# Editing a minibinder against a 4Fe-4S ferredoxin-type domain-containing protein

The target is a 4Fe-4S ferredoxin-type domain-containing protein from Pseudomonadota.

Target sequence: MGIRLELGMTQNERDRKICEDYWAYDNKSGFIGHIKSLCKQYKLSSYILFETIAGCYACLDDVLCEYCGTACPVEVPADILHMRSKISWSCTVCENALWREHNINK

Starting binder sequence: QELQIAFNIAREAFSDYLRSGTRDDEIIALDMARRLAARAVRLAHRVSRRLVREVARFLLRVERHFRGKPGVTFTVPPEIAAYAN

A model of the two together, with the target as the first chain:
Amino acid sequence: MGIRLELGMTQNERDRKICEDYWAYDNKSGFIGHIKSLCKQYKLSSYILFETIAGCYACLDDVLCEYCGTACPVEVPADILHMRSKISWSCTVCENALWREHNINK
Amino acid sequence: QELQIAFNIAREAFSDYLRSGTRDDEIIALDMARRLAARAVRLAHRVSRRLVREVARFLLRVERHFRGKPGVTFTVPPEIAAYAN
Repeated sequence: MGIRLELGMTQNERDRKICEDYWAYDNKSGFIGHIKSLCKQYKLSSYILFETIAGCYACLDDVLCEYCGTACPVEVPADILHMRSKISWSCTVCENALWREHNINK
Repeated sequence: QELQIAFNIAREAFSDYLRSGTRDDEIIALDMARRLAARAVRLAHRVSRRLVREVARFLLRVERHFRGKPGVTFTVPPEIAAYAN
């Protein structure tokens, strides 16, 4: 059970492979270096690479909101280890609802 | 924390860009700064004011750097820029 990737409607198998490689980053070799390596491997400008990654939704099926059960979205590979290290997690929607109930500005 | 992760990445990307001056590094640095700004808007009420201030100051530095460069726009969201004081 790893990261779940949901391709956009216009994305193809090459786009999936690019996204899979992006999310397979091991958090050891520098994230910016990882981006540059992907651009070189797939012969893409950084603009096209980021457009491809943004078209694909990524979440953790094993990290669920403790209130509503939605899977935790991730934006960069470093988020994976961080979010998995938490004992529990609550999504932004539920957090905002709880804060509204208690609410003084923080 | 989530904001700190994005902040570290954006600083790395901008630092790389300042050293190289390449178009690819510029695009990467701008993308990471835009992601940091979006995350800051989402999280500012949930994290320390000190961290948000440091993020805001960094983002304003990026905005100032790109001010006047042709073909490039980067604007710090006003609600984040207010934290820089």

All structures and binding outcomes here are computer predictions, not measurements.

## I9T

Binder I9, in helix 1, rests against target F31 and V76. Note that I9T weakens predicted affinity, so the parent sequence, the best so far, stays unchanged. The design has no reliable pose, but threonine is probably too small and polar for this hydrophobic patch.

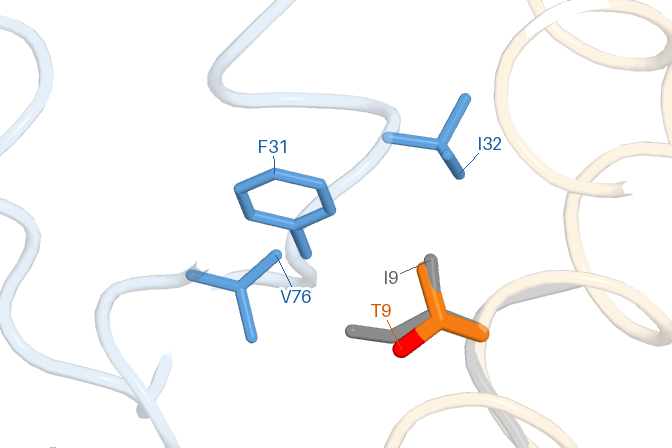
I9T overlaid on the parent's pose, with the old side chain gray, the new one orange, and target F31, I32 and V76 blue. The close-ups each come from a single predicted structure, whose polar contacts are dashed; a bond that most other predictions lack is treated as absent in the text.

## Q1H/R39K

Binder Q1 grazes target H82, while R39 in helix 2 forms salt bridges with target E75 and D79. The pair compromises predicted affinity and is dropped. No dependable pose emerges. Lysine may span the two carboxylates less well than arginine, though either edit could be responsible.

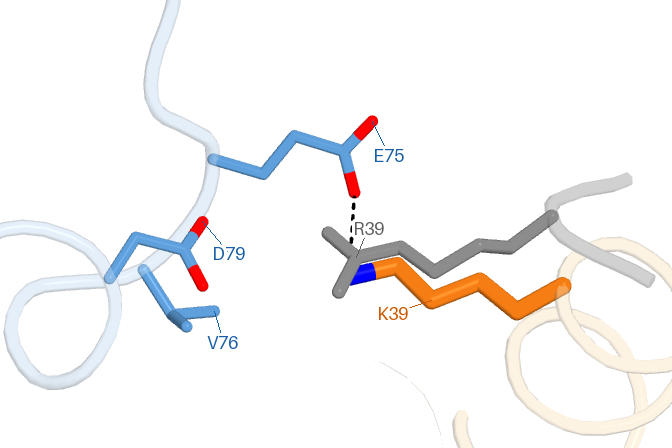
R39K beside target E75, V76 and D79.

## D24L

Binder D24, early in helix 2, lightly touches target S46. With D24L, modelled binding appears diminished, and aspartate stays. The binder's placement is uncertain, but leucine cannot hydrogen-bond through its side chain and may be a poor neighbor for serine.

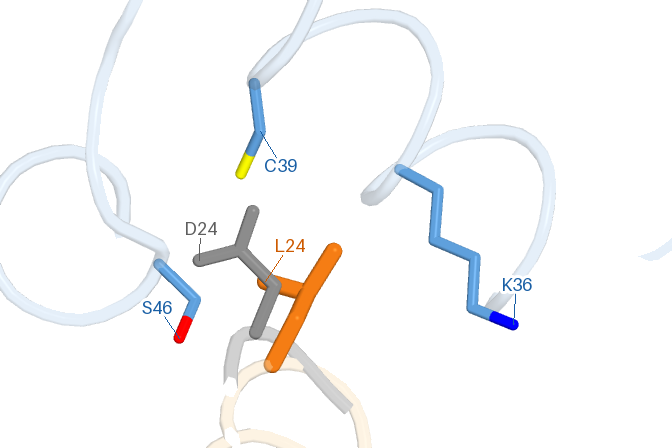
D24L near target K36, C39 and S46.

## Q1S

This edit shortens the binder's first residue, which brushes target H82. Q1S improves predicted affinity and enters the parent sequence. Serine makes the same marginal contact, so the contacts do not explain the gain.

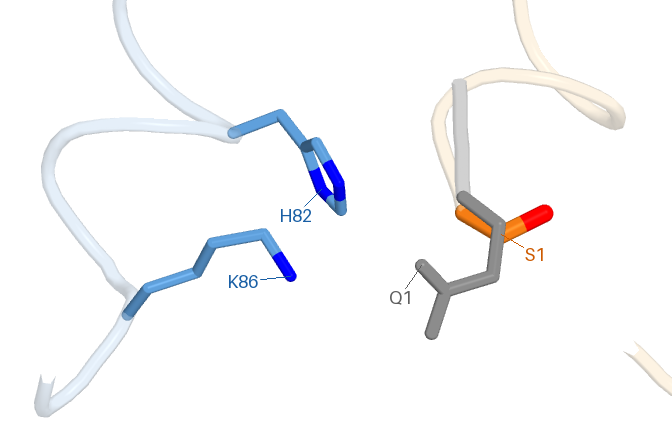
Q1S near target H82 and K86.

## I5L/D24Y

Binder I5, in helix 1, lies against target A78 and H82, and D24 skims target S46. These edits sharply compromise predicted affinity and are discarded. The model cannot place the design reliably. Leucine's different branching or tyrosine's bulk could disturb the fit.

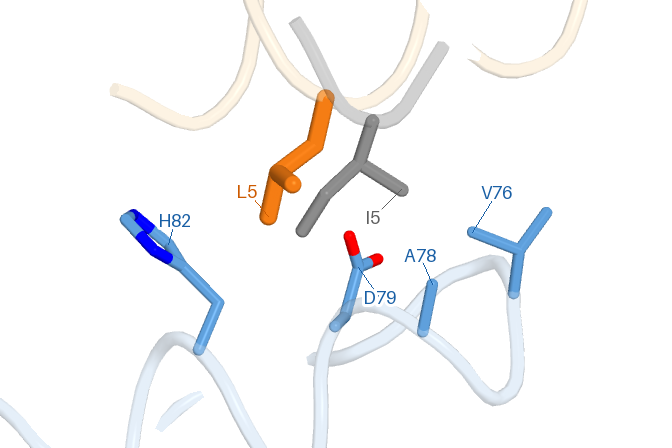
I5L among target V76, A78, D79 and H82.

## I5T/M32L

Binder I5 meets target A78 and H82, while M32 in helix 2 contacts target I32 and F50. With I5T/M32L, modelled binding appears greatly diminished, and the parent sequence stands. There is no trustworthy pose to inspect. Threonine offers less nonpolar surface and leucine less reach, so either might loosen the packing.

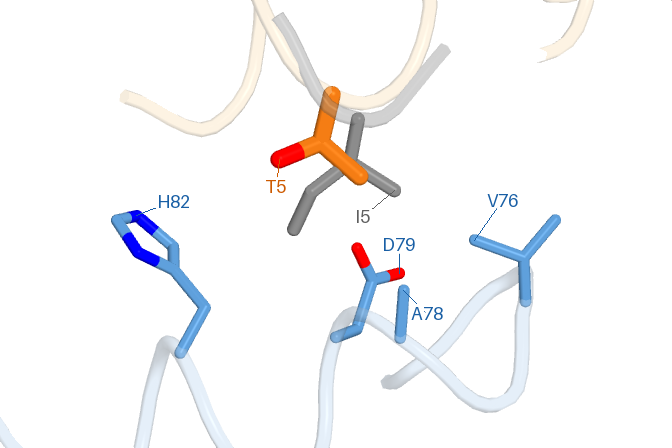
I5T among target V76, A78, D79 and H82.

## I9K/A13L

In binder helix 1, I9 covers target F31 and V76, and A13 sits against target I32. Note that I9K/A13L greatly weakens predicted affinity, and neither edit is kept. The pose is unresolved. Lysine may bury a charge among hydrophobic groups, and leucine may crowd a space suited to alanine.

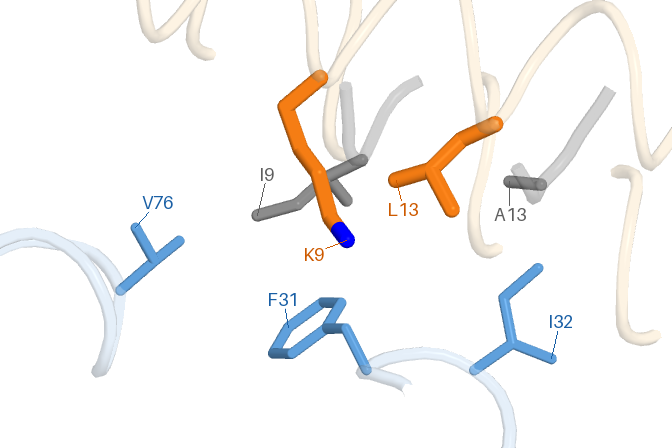
I9K/A13L facing target F31, I32 and V76.

## S1F/R35E

Binder S1 has only glancing contact with target H82, as does R35 in helix 2 with target F50 and E75. The pair severely compromises predicted affinity and is set aside. No convincing pose results. Repulsion between the new glutamate and target E75 is plausible, but the phenylalanine may also contribute.

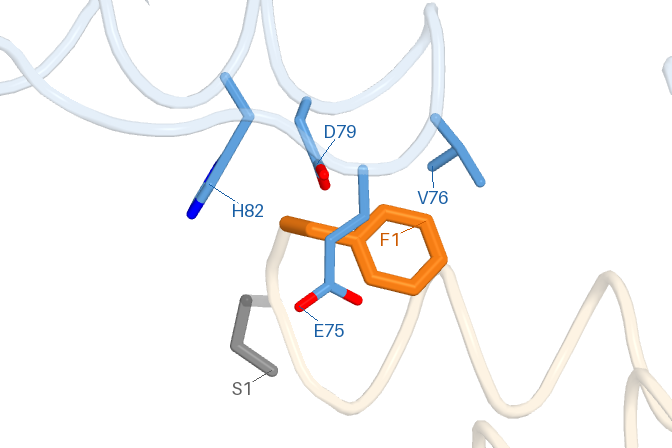
S1F overlaid on the parent's pose, with target E75, V76, D79 and H82.

## D31H

Binder D31, in helix 2, presses against target F50. In the presence of D31H, modelled binding appears greatly enhanced, and the edit joins Q1S in the parent sequence. Histidine contacts the same residue. Its largely neutral ring probably suits an aromatic neighbor better than a carboxylate, which is costly to remove from water.

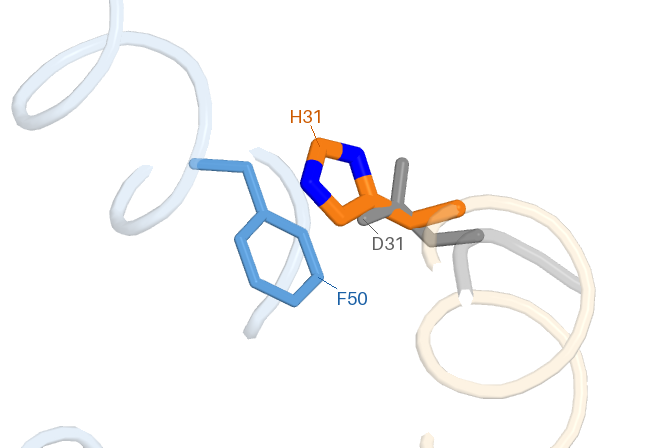
D31H against target F50.

## H31W/R39N

Binder H31 rests on target F50, and R39 pairs with target E75 and D79. H31W/R39N weakens predicted affinity substantially and is not carried forward.

Tryptophan still meets target F50, but asparagine forms neither salt bridge. Elsewhere, binder D24 gains a backbone hydrogen bond to target S46, while binder D16 loses its bridge to target K36 and binder M32 leaves target I32. The lost charge pairs may explain the drop, though tryptophan's bulk cannot be excluded.

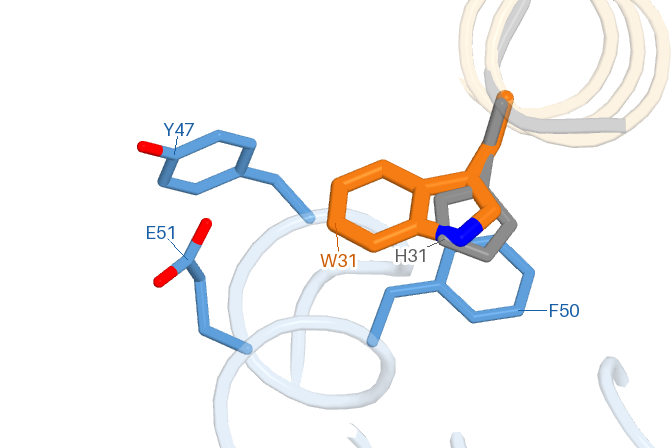
H31W beside target Y47, F50 and E51.

## E12R/D24N

Binder E12, in helix 1, leans on target I32, and D24 hydrogen-bonds to target S46 in the current parent sequence. The edits compromise predicted affinity and are dropped. Asparagine keeps the hydrogen bond, but arginine scarcely reaches target I32, and the bridge from binder D16 to target K36 disappears. Reduced packing or added positive charge near that lysine may be the cause.

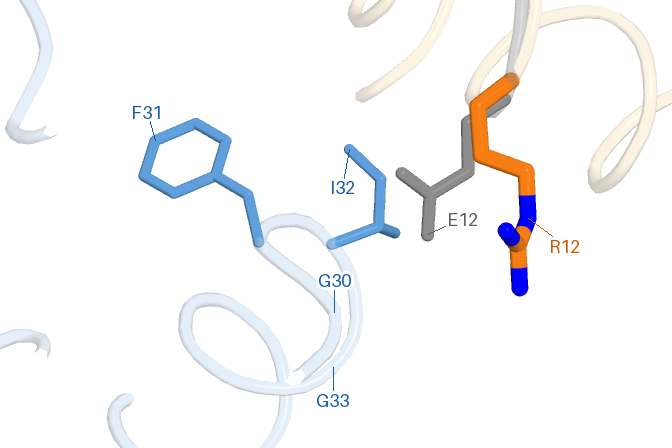
E12R near target G30, F31, I32 and G33.

## M32F

Binder M32 now nestles among target F31, I32 and F50. With M32F, modelled binding appears essentially unaffected, so methionine stays. Phenylalanine keeps those partners and adds target I35, while binder R35 gains a hydrogen bond to the backbone of target E75 and binder R42 a salt bridge to its side chain. The site seems to accept a ring, but extra contacts need not improve a prediction.

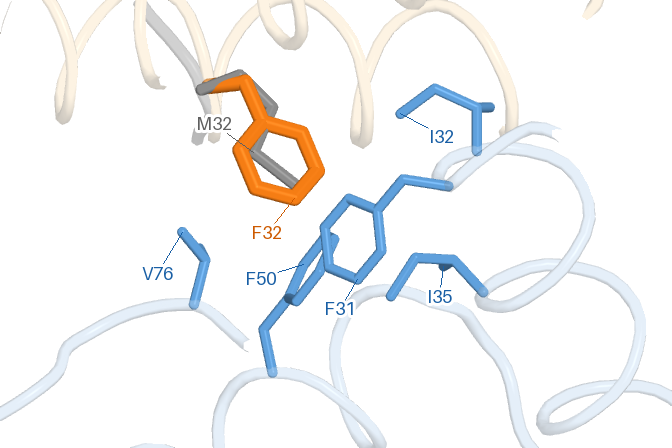
M32F among target F31, I32, I35, F50 and V76.

## D16H/D24I

Binder D16, in helix 1, forms a salt bridge with target K36, and D24 hydrogen-bonds to target S46. Note that D16H/D24I weakens predicted affinity sharply, leaving the parent sequence in place. Histidine lies against target I32 instead, isoleucine only grazes target S46, and binder M32 loses contact with target I32. The missing polar interactions may matter, but this design cannot separate their effects.

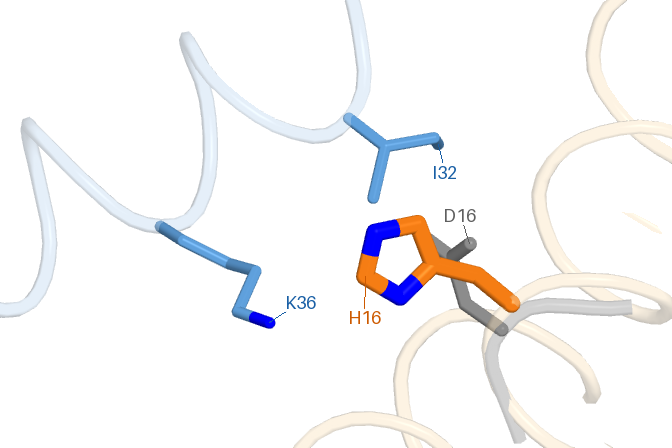
D16H near target I32 and K36.

## D16G

This edit removes the binder side chain that pairs with target K36. D16G largely spares predicted affinity, but brings no clear gain and is not adopted. Glycine makes no persistent target contact, so the bridge looks dispensable. The previous design's loss therefore more likely reflects D24I or the introduced histidine.

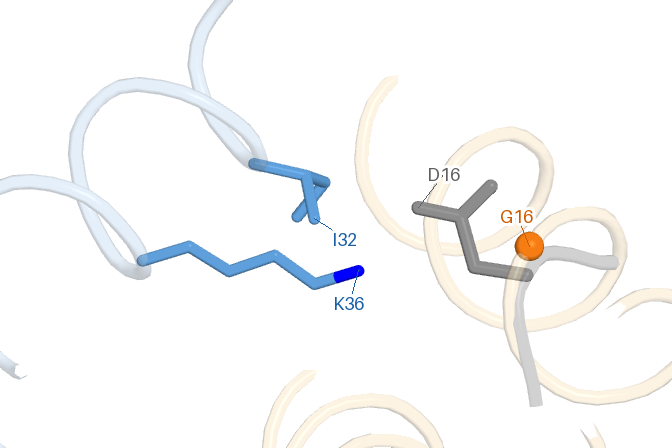
D16G near target I32 and K36.

## R39K

Binder R39, which bridges target E75 and D79, now changes alone. With R39K, modelled binding appears diminished, and arginine is retained. Lysine holds only target E75. Binder R42 also picks up that glutamate, while binder E2 loses contact with target M83. Charge alone seems insufficient: arginine's broad guanidinium group is probably better at engaging both acids.

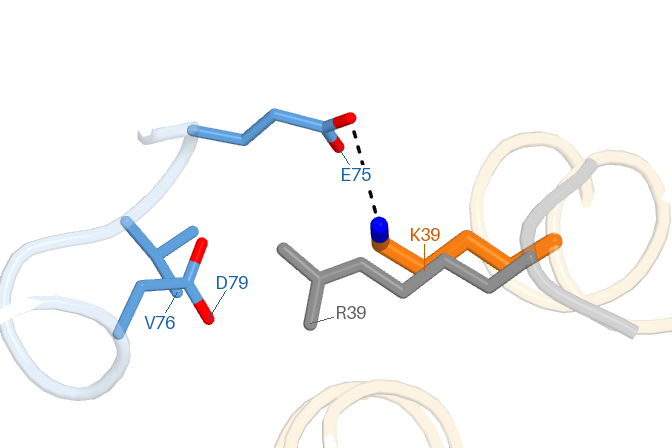
R39K beside target E75, V76 and D79.

## M32W/R35L

Binder M32 contacts target F31, I32 and F50. One helical turn away, R35 forms a salt bridge with target E75 and rests against target V76. M32W/R35L improves predicted affinity, and both edits enter the parent sequence.

Tryptophan keeps target F31 and F50, gives up I32, and reaches I35 and V76. Leucine lies against target E75 without a salt bridge, and binder R46 no longer packs against target E95. The larger ring may fill the hydrophobic patch more fully, but neither edit is tested alone, so the credit belongs to the pair.

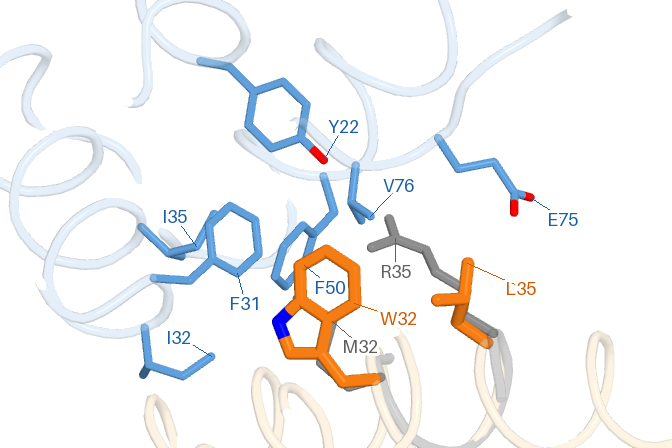
M32W/R35L with target Y22, F31, I32, I35, F50, E75 and V76.

## Q1S/D31H/M32W/R35L

The best design overall carries these four edits. It has a confidently modelled interface and is predicted to bind far better than the start.

Final binder sequence: SELQIAFNIAREAFSDYLRSGTRDDEIIALHWARLLAARAVRLAHRVSRRLVREVARFLLRVERHFRGKPGVTFTVPPEIAAYAN

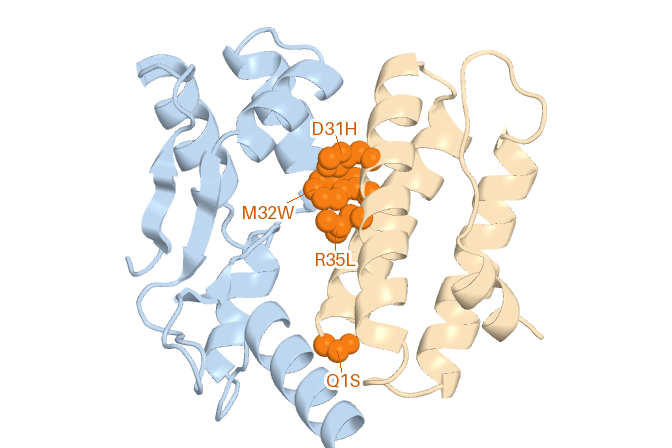
The whole final complex, with the target pale blue, the binder pale orange, and the side chains changed by Q1S/D31H/M32W/R35L as orange spheres.

The predictions favor hydrophobic packing from two binder helices. In helix 1, I5 meets target A78 and H82, I9 covers target F31 and V76, and E12 and the small A13 rest on target I32. In helix 2, I27 meets target Y47, while I28 lies among target I32, I35, K36, S46 and F50, though neither is varied here. Histidine is strongly preferred to aspartate at binder position 31, and W32 is favored together with L35.

Around this core, the predictions favor arginine at binder position 39 for target E75 and D79, and a hydrogen-bonding residue such as aspartate at 24 for target S46. Binder D16 and D25 both pair with target K36, although D16 appears expendable. Serine is preferred to glutamine at position 1 for reasons that remain unclear.

The single edits to avoid are threonine at binder position 9, leucine at 24 and lysine at 39. Paired edits also caution, less directly, against replacing I5, enlarging A13, putting positive charge at 9 or 12, or placing an acid at 35 beside target E75.